Designing a helical minibinder against a GntR C-terminal domain

The starting design was a 64-residue minibinder that laid two helices across a largely helical surface of its target, a GntR C-terminal domain-containing protein from Eubacteriales. Every structure and outcome here was computed, and none rests on a binding measurement.

Target sequence: MSLPQRGIIVSDLSLQTIIELIQIRKVMEPLLLKPYLHCYNKEILLDFRSRIEQALQNQDYDMLRTLDYDFHKYLYEACSKRHVNKLLSYVSDQFQRIRTQEFYLKQRSISGANGHIEIIDALLNEEFDRVPDLLYEHVREAEQTYCGILLNDVSGLDKK

Starting design: MSEEEKEFLEDLKYLLKLFREALEEVRADPARSRRSRRKKRREEERLETAIEVAENMIRRLEAQ

On the binder's first helix, Phe8, Leu15 and Phe19 covered a hydrophobic patch that included the target's Met28, Leu31 and Leu87, while Asp11 and Tyr14 lay against target His83. The second helix placed Ala50, Val53 and Met57 along the target's Val27, Ile24 and Leu21. Salt bridges flanked this stretch, from binder Arg42 and Arg46 to target Asp133 and from binder Arg60 to target Glu20. Each round mutated the binder and compared the result with the best design so far, which changed only where stated.

1. Mutating tyrosine 14 to asparagine, methionine 57 to isoleucine and arginine 60 to methionine was predicted to be highly damaging. The variant could not be placed reliably. Tyr14 had covered the target's His83 and Val84, and Arg60 had made polar bonds to target Thr17 and Glu20. Losing the ring or the charge may have mattered.

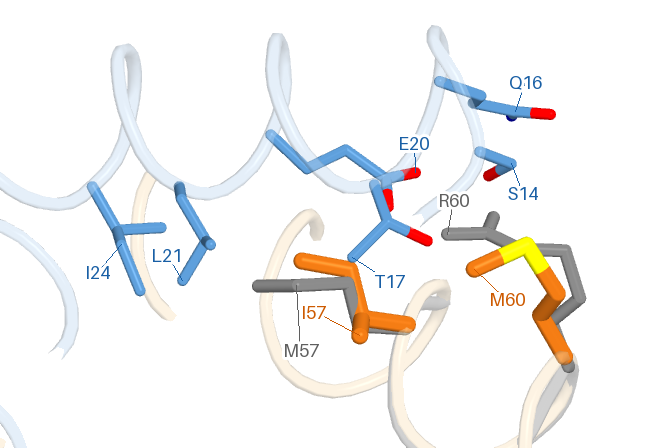
Methionine 57 to isoleucine and arginine 60 to methionine, overlaid on the earlier pose near target Thr17, Glu20 and Leu21, with old side chains gray, new ones orange and target residues blue. Only one of the repeated predictions is pictured each time, with dashes for its possible hydrogen bonds; some don't hold up in repeat predictions, and the text doesn't count them.

2. Arginine 42 to histidine, leucine 47 to tyrosine and threonine 49 to glutamate were together predicted to be advantageous, giving a new best design so far. The binder shifted. His42 hydrogen-bonded to target Asp133 in place of the salt bridge, and Tyr47 settled against target Leu31. Threonine had made no lasting contact, but the longer, charged Glu49 paired with target Lys26, hydrogen-bonded to Tyr136 and touched Val27. The added reach plausibly helped, though no mutation was tested alone.

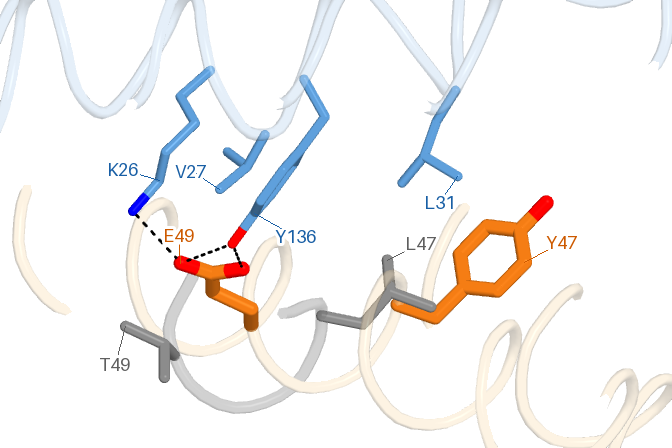
Threonine 49 to glutamate and leucine 47 to tyrosine, with target Lys26, Val27, Leu31 and Tyr136.

3. With phenylalanine 8 to tryptophan, arginine 46 to tryptophan and methionine 57 to valine, the design was expected to be a weaker binder. Trp46 spread over the target's Pro30, Leu31 and Pro132 but gave up the salt bridge to Asp133. The shorter Val57 no longer reached target Ile24, and binder Glu49 lost target Lys26. Extra aromatic surface apparently did not repay these losses.

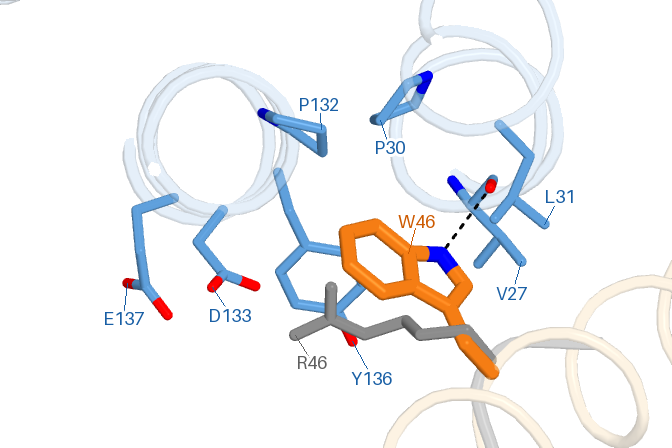
Arginine 46 to tryptophan, among target Pro30, Leu31, Pro132, Asp133 and Tyr136.

4. The model rated leucine 12 to tyrosine, histidine 42 to leucine and glutamate 49 to aspartate as much less likely to bind. Tyr12 added a contact with target Ile24, but Leu42 could not hydrogen-bond to target Asp133. Asp49, a carbon shorter than glutamate, kept only target Val27. Either the lost polar contacts or the bulkier ring could have been responsible.

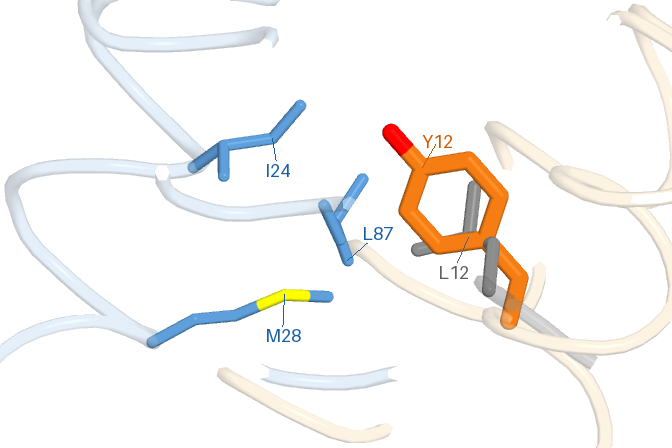
Leucine 12 to tyrosine, beside target Ile24, Met28 and Leu87.

5. Leucine 18 to tryptophan, arginine 46 to isoleucine and tyrosine 47 to aspartate were predicted to be severely damaging. No dependable binding mode emerged. Isoleucine could not replace the salt bridge to target Asp133, and aspartate put a charge where a ring had covered target Leu31, both plausible costs.

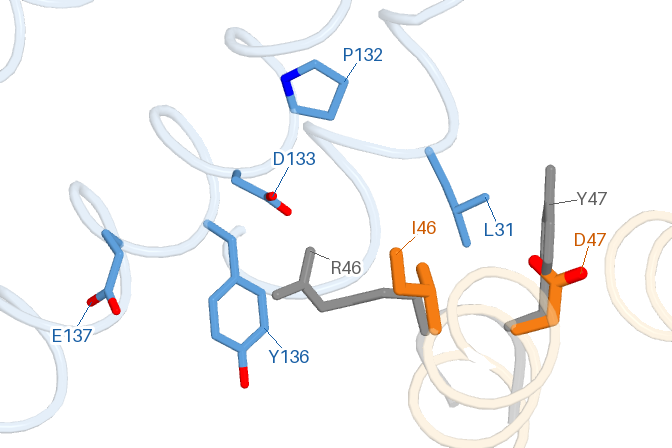
Arginine 46 to isoleucine and tyrosine 47 to aspartate, near target Leu31, Asp133 and Tyr136.

6. Changing aspartate 11 to glutamine, tyrosine 14 to serine and glutamate 49 to tyrosine gave what was expected to be a weaker binder. Asp11 had hydrogen-bonded to target His83 and Tyr14 had rested against it, but neither replacement touched it. Tyr49 turned from the target's Lys26 and Tyr136 toward Gln23, and the binder moved. Releasing His83 may have loosened the first helix.

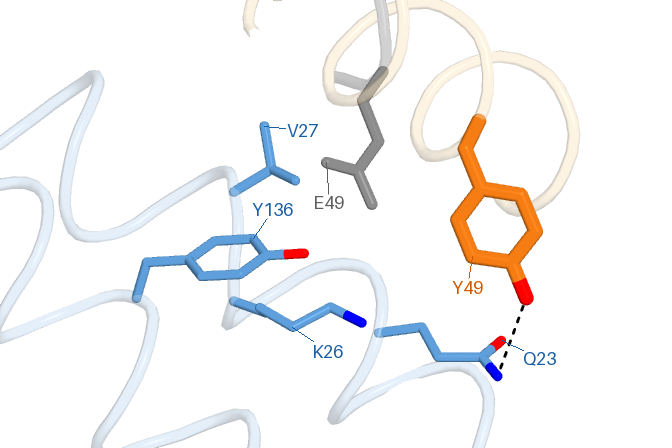
Glutamate 49 to tyrosine, with target Gln23, Lys26, Val27 and Tyr136.

7. After tyrosine 47 to aspartate, glutamate 49 to arginine and valine 53 to glutamate, the design was far less likely to bind, by the model. Its placement was uncertain. In the earlier pose, Arg49 would have faced the like charge of target Lys26, and Glu53 would have brought a carboxylate against the hydrophobic target residues Ile24 and Val27.

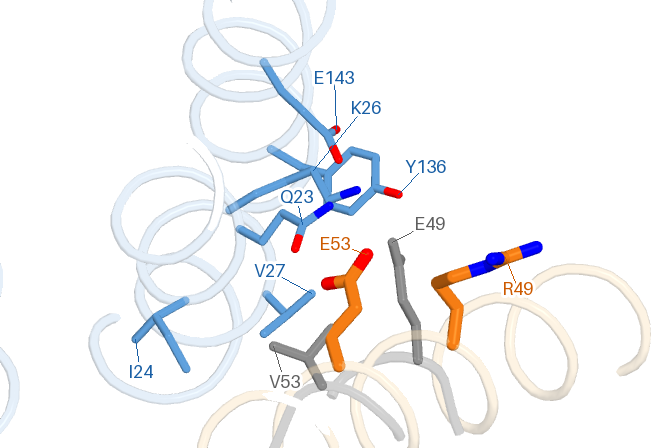
Glutamate 49 to arginine and valine 53 to glutamate, overlaid on the earlier pose near target Gln23, Ile24, Lys26 and Val27.

8. Histidine 42 to isoleucine, glutamate 49 to isoleucine and methionine 57 to tyrosine were predicted to be damaging. Tyr57 added target Leu21 to its neighbours Glu20 and Ile24. The isoleucines, however, could not sustain the polar bonds to the target's Asp133, Lys26 and Tyr136, which perhaps outweighed the new packing.

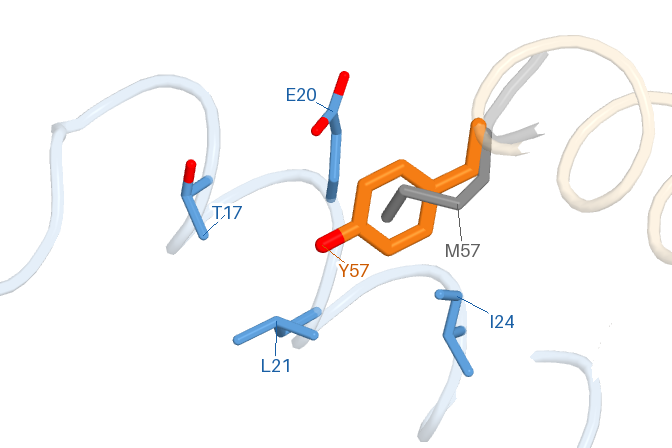
Methionine 57 to tyrosine, beside target Glu20, Leu21 and Ile24.

9. Phenylalanine 8 to leucine, aspartate 11 to asparagine and glutamate 49 to aspartate were predicted to be tolerated, with no real change, and were not kept. Leu8 held target Tyr90 but lost Leu87 and Val91, while Asn11 preserved the hydrogen bond to target His83. Asp49 again missed the target's Lys26 and Tyr136. Those contacts therefore seemed dispensable here, pointing suspicion in round 4 toward the other mutations.

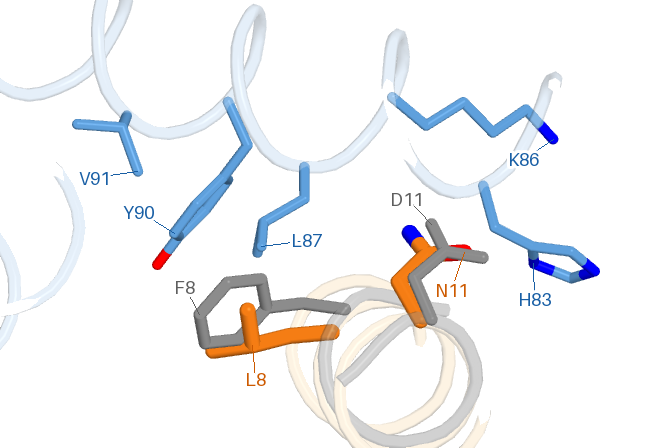
Aspartate 11 to asparagine and phenylalanine 8 to leucine, near target His83, Leu87, Tyr90 and Val91.

10. A much weaker binder was expected from glutamate 4 to isoleucine, aspartate 11 to tryptophan and glutamate 49 to valine. The model found no convincing arrangement. Glu4 had lain against target Tyr90, and Asp11 between target His83 and Leu87, where tryptophan may have been too large.

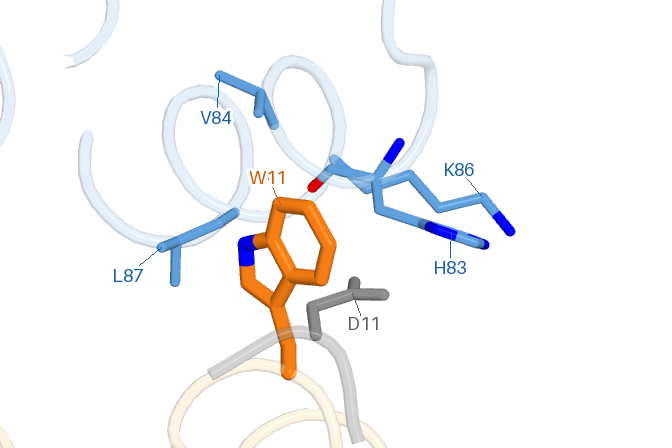
Aspartate 11 to tryptophan, near target His83, Lys86 and Leu87.

11. Leucine 12 to glycine, phenylalanine 19 to tryptophan and glutamate 43 to proline were predicted to be very damaging. The complex could not be modelled with confidence. Glycine and proline both tend to destabilize helices, and here they replaced side chains that met the target's Leu87 and Lys34, respectively. Trp19 may also have crowded target Met28, Leu31 and Leu32.

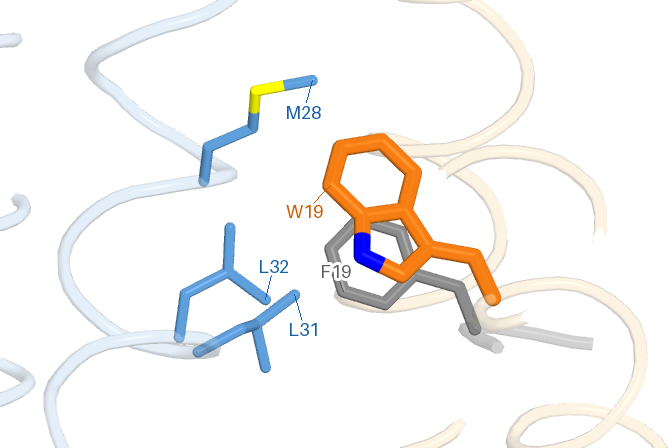
Phenylalanine 19 to tryptophan, against target Met28, Leu31 and Leu32.

12. The model judged phenylalanine 8 to tyrosine, leucine 18 to tryptophan and arginine 46 to phenylalanine far less likely to bind. Tyr8 exchanged target Val91 for Ile24, and Trp18 reached target Leu32. As in round 3, a ring at position 46 gained packing but forfeited the salt bridge to target Asp133, while binder Glu49 lost target Lys26. The repetition suggested that arginine suited this site better.

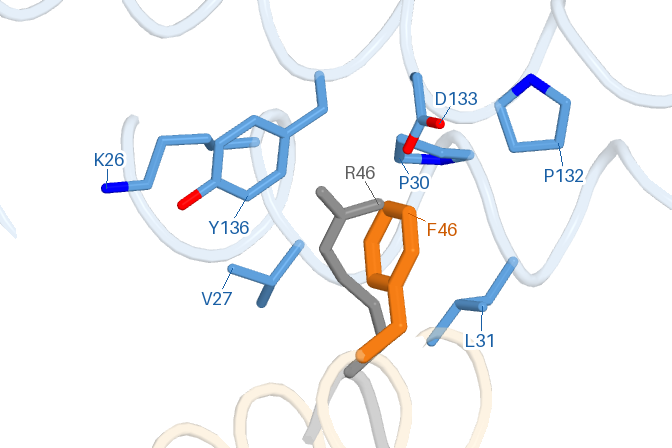
Arginine 46 to phenylalanine, among target Val27, Pro30, Leu31, Asp133 and Tyr136.

13. Phenylalanine 8 to histidine, leucine 15 to tyrosine and glutamate 43 to leucine were predicted to be strongly damaging. Tyr15 touched more of the target than leucine had, even hydrogen-bonding to the backbone of Val84. But His8 brought a polar ring to target Leu87 and Tyr90, and Leu43 dropped the salt bridge to target Lys34. Those changes, or crowding by Tyr15, may explain the result.

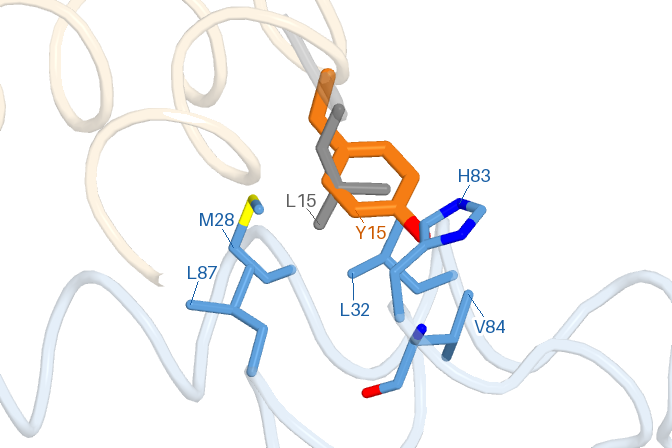
Leucine 15 to tyrosine, with target Met28, Leu32, His83, Val84 and Leu87.

14. Aspartate 11 to asparagine, leucine 15 to alanine and methionine 57 to isoleucine yielded an expected stronger binder, which became the best design so far. Asn11 retained the hydrogen bond to target His83, and Ile57 still met target Glu20 and Ile24. Ala15 kept target Leu32 but gave up Leu87, while binder Phe8, Leu12 and Tyr14 gained the target's Ile24, Met28 and Lys81, respectively. A smaller side chain may have let the helix seat better, though its effect was not isolated.

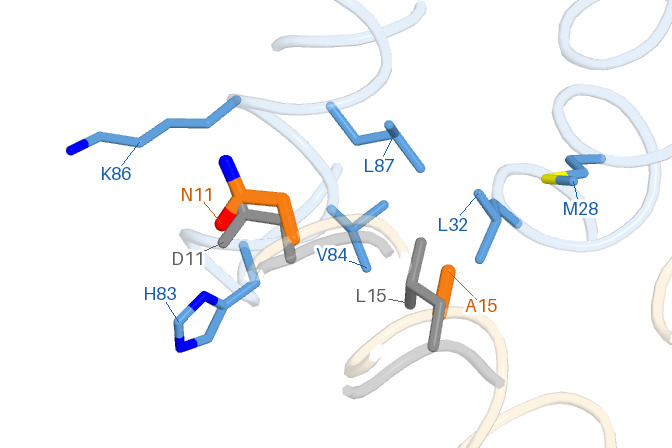
Aspartate 11 to asparagine and leucine 15 to alanine, near target Met28, Leu32, His83 and Leu87.

15. Glutamate 7 to phenylalanine, arginine 46 to alanine and arginine 60 to histidine made binding less likely, by the model. The original residues had formed salt bridges with the target's Lys86, Asp133 and Glu20, respectively. All were lost, and the hydrogen bonds from His60 to target Gln16 and Glu20 apparently did not compensate.

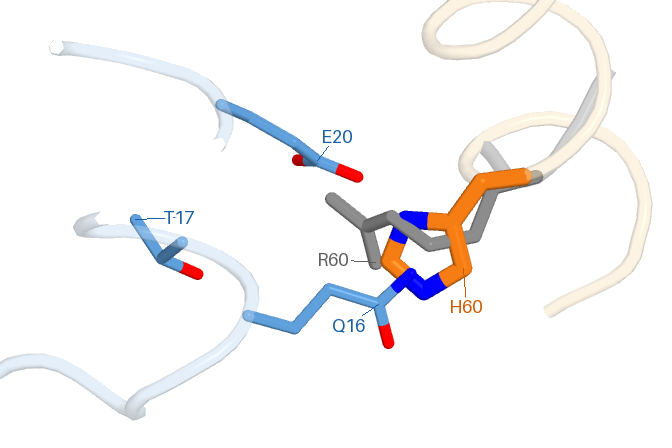
Arginine 60 to histidine, beside target Gln16, Thr17 and Glu20.

16. Leucine 12 to lysine, leucine 18 to isoleucine and alanine 50 to isoleucine were predicted to be highly damaging. The binder adopted a different pose, with Lys12 hydrogen-bonding to the target backbone at Leu150 and Asp153. In the former pose, that charge would have faced the hydrophobic target residues Met28 and Leu87, and Ile50 might have crowded target Val27.

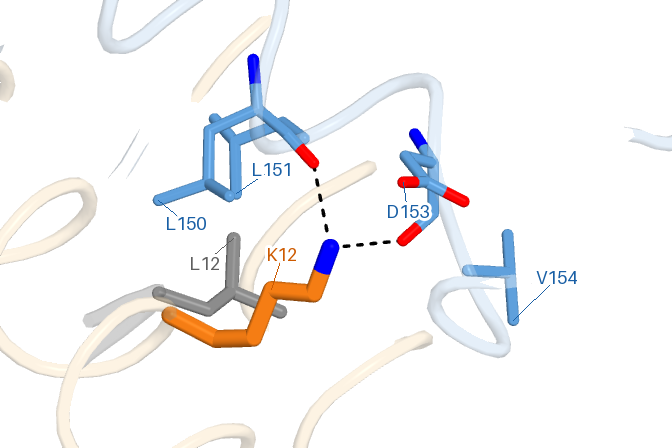
Leucine 12 to lysine, with the old binder overlaid on the new pose near target Leu150, Leu151 and Asp153.

17. With phenylalanine 8 to valine, alanine 15 to glutamine and glutamate 43 to lysine, a far weaker binder was expected. Val8 kept only target Tyr90, and Gln15 set a larger, polar group against target Leu32. Lys43 lost the pairing with target Lys34 and may have repelled it. Since Leu8 had shed similar contacts in round 9 without apparent cost, lost packing at position 8 was probably not the whole explanation.

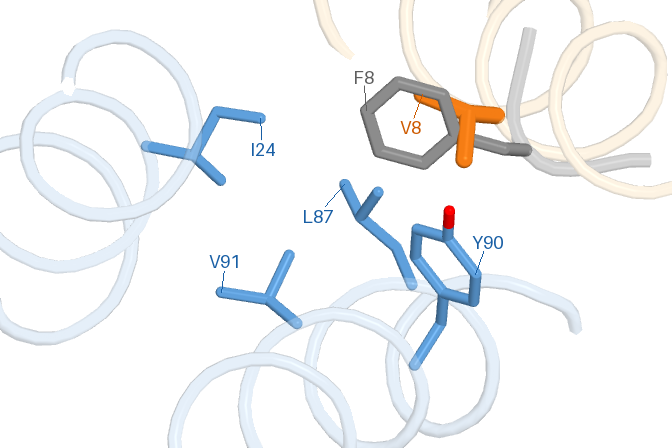
Phenylalanine 8 to valine, near target Ile24, Leu87 and Tyr90.

18. Phenylalanine 8 to leucine, asparagine 11 to aspartate and glutamate 21 to glutamine were predicted to be tolerated, leaving the best design so far in place. Leu8 again touched only target Tyr90. Asp11 held target His83 and paired with Lys86 as binder Glu7 lost that partner, perhaps an even exchange. Binder position 21 stayed clear of the target.

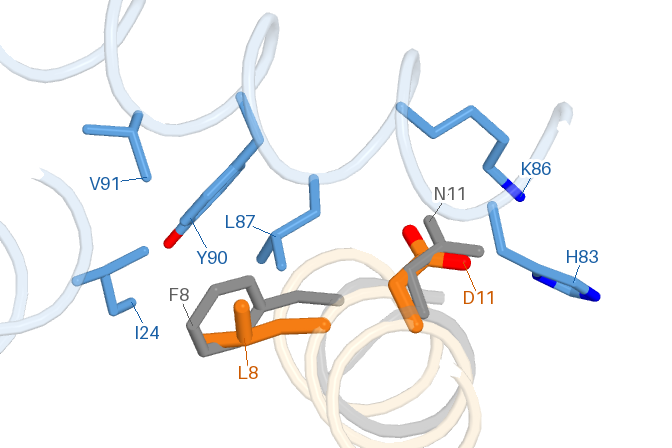
Asparagine 11 to aspartate and phenylalanine 8 to leucine, with target His83, Lys86, Leu87 and Tyr90.

19. Leucine 12 to methionine, alanine 50 to threonine and isoleucine 57 to leucine left the design much less likely to bind, by the model. The pose slid, with Met12 leaving the target's Met28 and Leu87 for Ile24, and Leu57 leaving target Ile24 for Thr17. Thr50 added bulk beside target Val27. Such modest substitutions may have upset a close fit, but the contacts did not single out a cause.

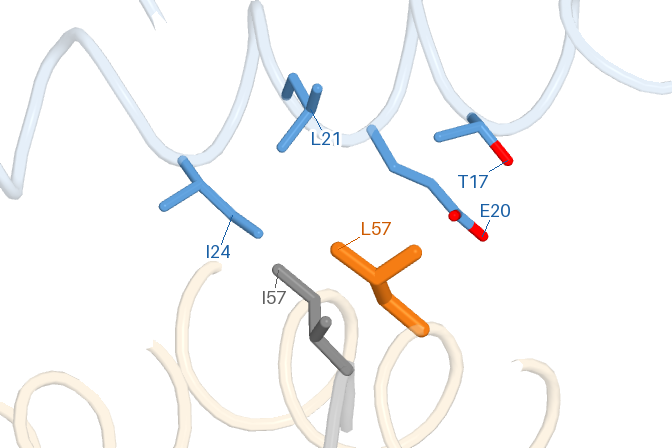
Isoleucine 57 to leucine, near target Thr17, Glu20, Leu21 and Ile24.

The best design overall came from round 14. It carried His42, Tyr47 and Glu49 from round 2, plus Asn11, Ala15 and Ile57. Its interface was modelled with confidence, and it was expected to be a far stronger binder than the starting design.

Final design: MSEEEKEFLENLKYALKLFREALEEVRADPARSRRSRRKKRHEEERYEEAIEVAENIIRRLEAQ

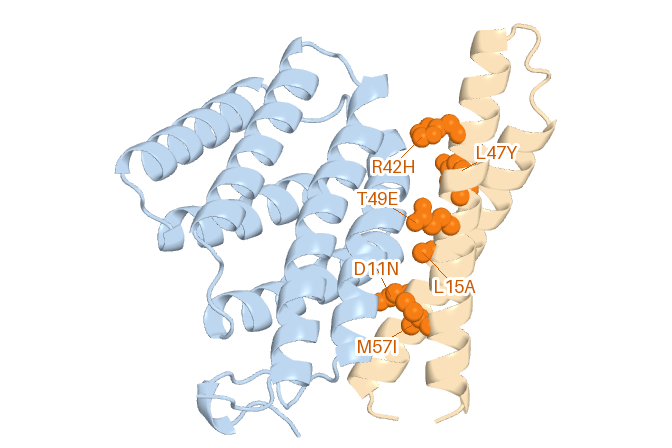
The final complex, with the target pale blue, the binder pale orange and side chains that differ from the start as orange spheres.

The predictions favored a closely fitted hydrophobic centre with polar edges, although grouped mutations leave each position's role an inference. On the binder's first helix, that meant phenylalanine or leucine at 8 against target Tyr90, with Leu12, a small Ala15 and Phe19 over the target's Met28, Leu31, Leu32 and Leu87. Target His83 was best served by asparagine or aspartate at 11, alongside Tyr14. On the second helix, Tyr47, Ala50, Val53 and Ile57 covered the target's Leu31, Val27 and Ile24.

At the edges, the model favored binder His42 and Arg46 toward target Asp133, Glu43 toward target Lys34 and Arg60 toward target Glu20. It also favored an acid at binder position 49, where glutamate reached the target's Lys26 and Tyr136. The predictions argued against putting charges into the hydrophobic centre, enlarging closely packed side chains, introducing helix breakers, and trading the edge salt bridges for hydrophobic surface.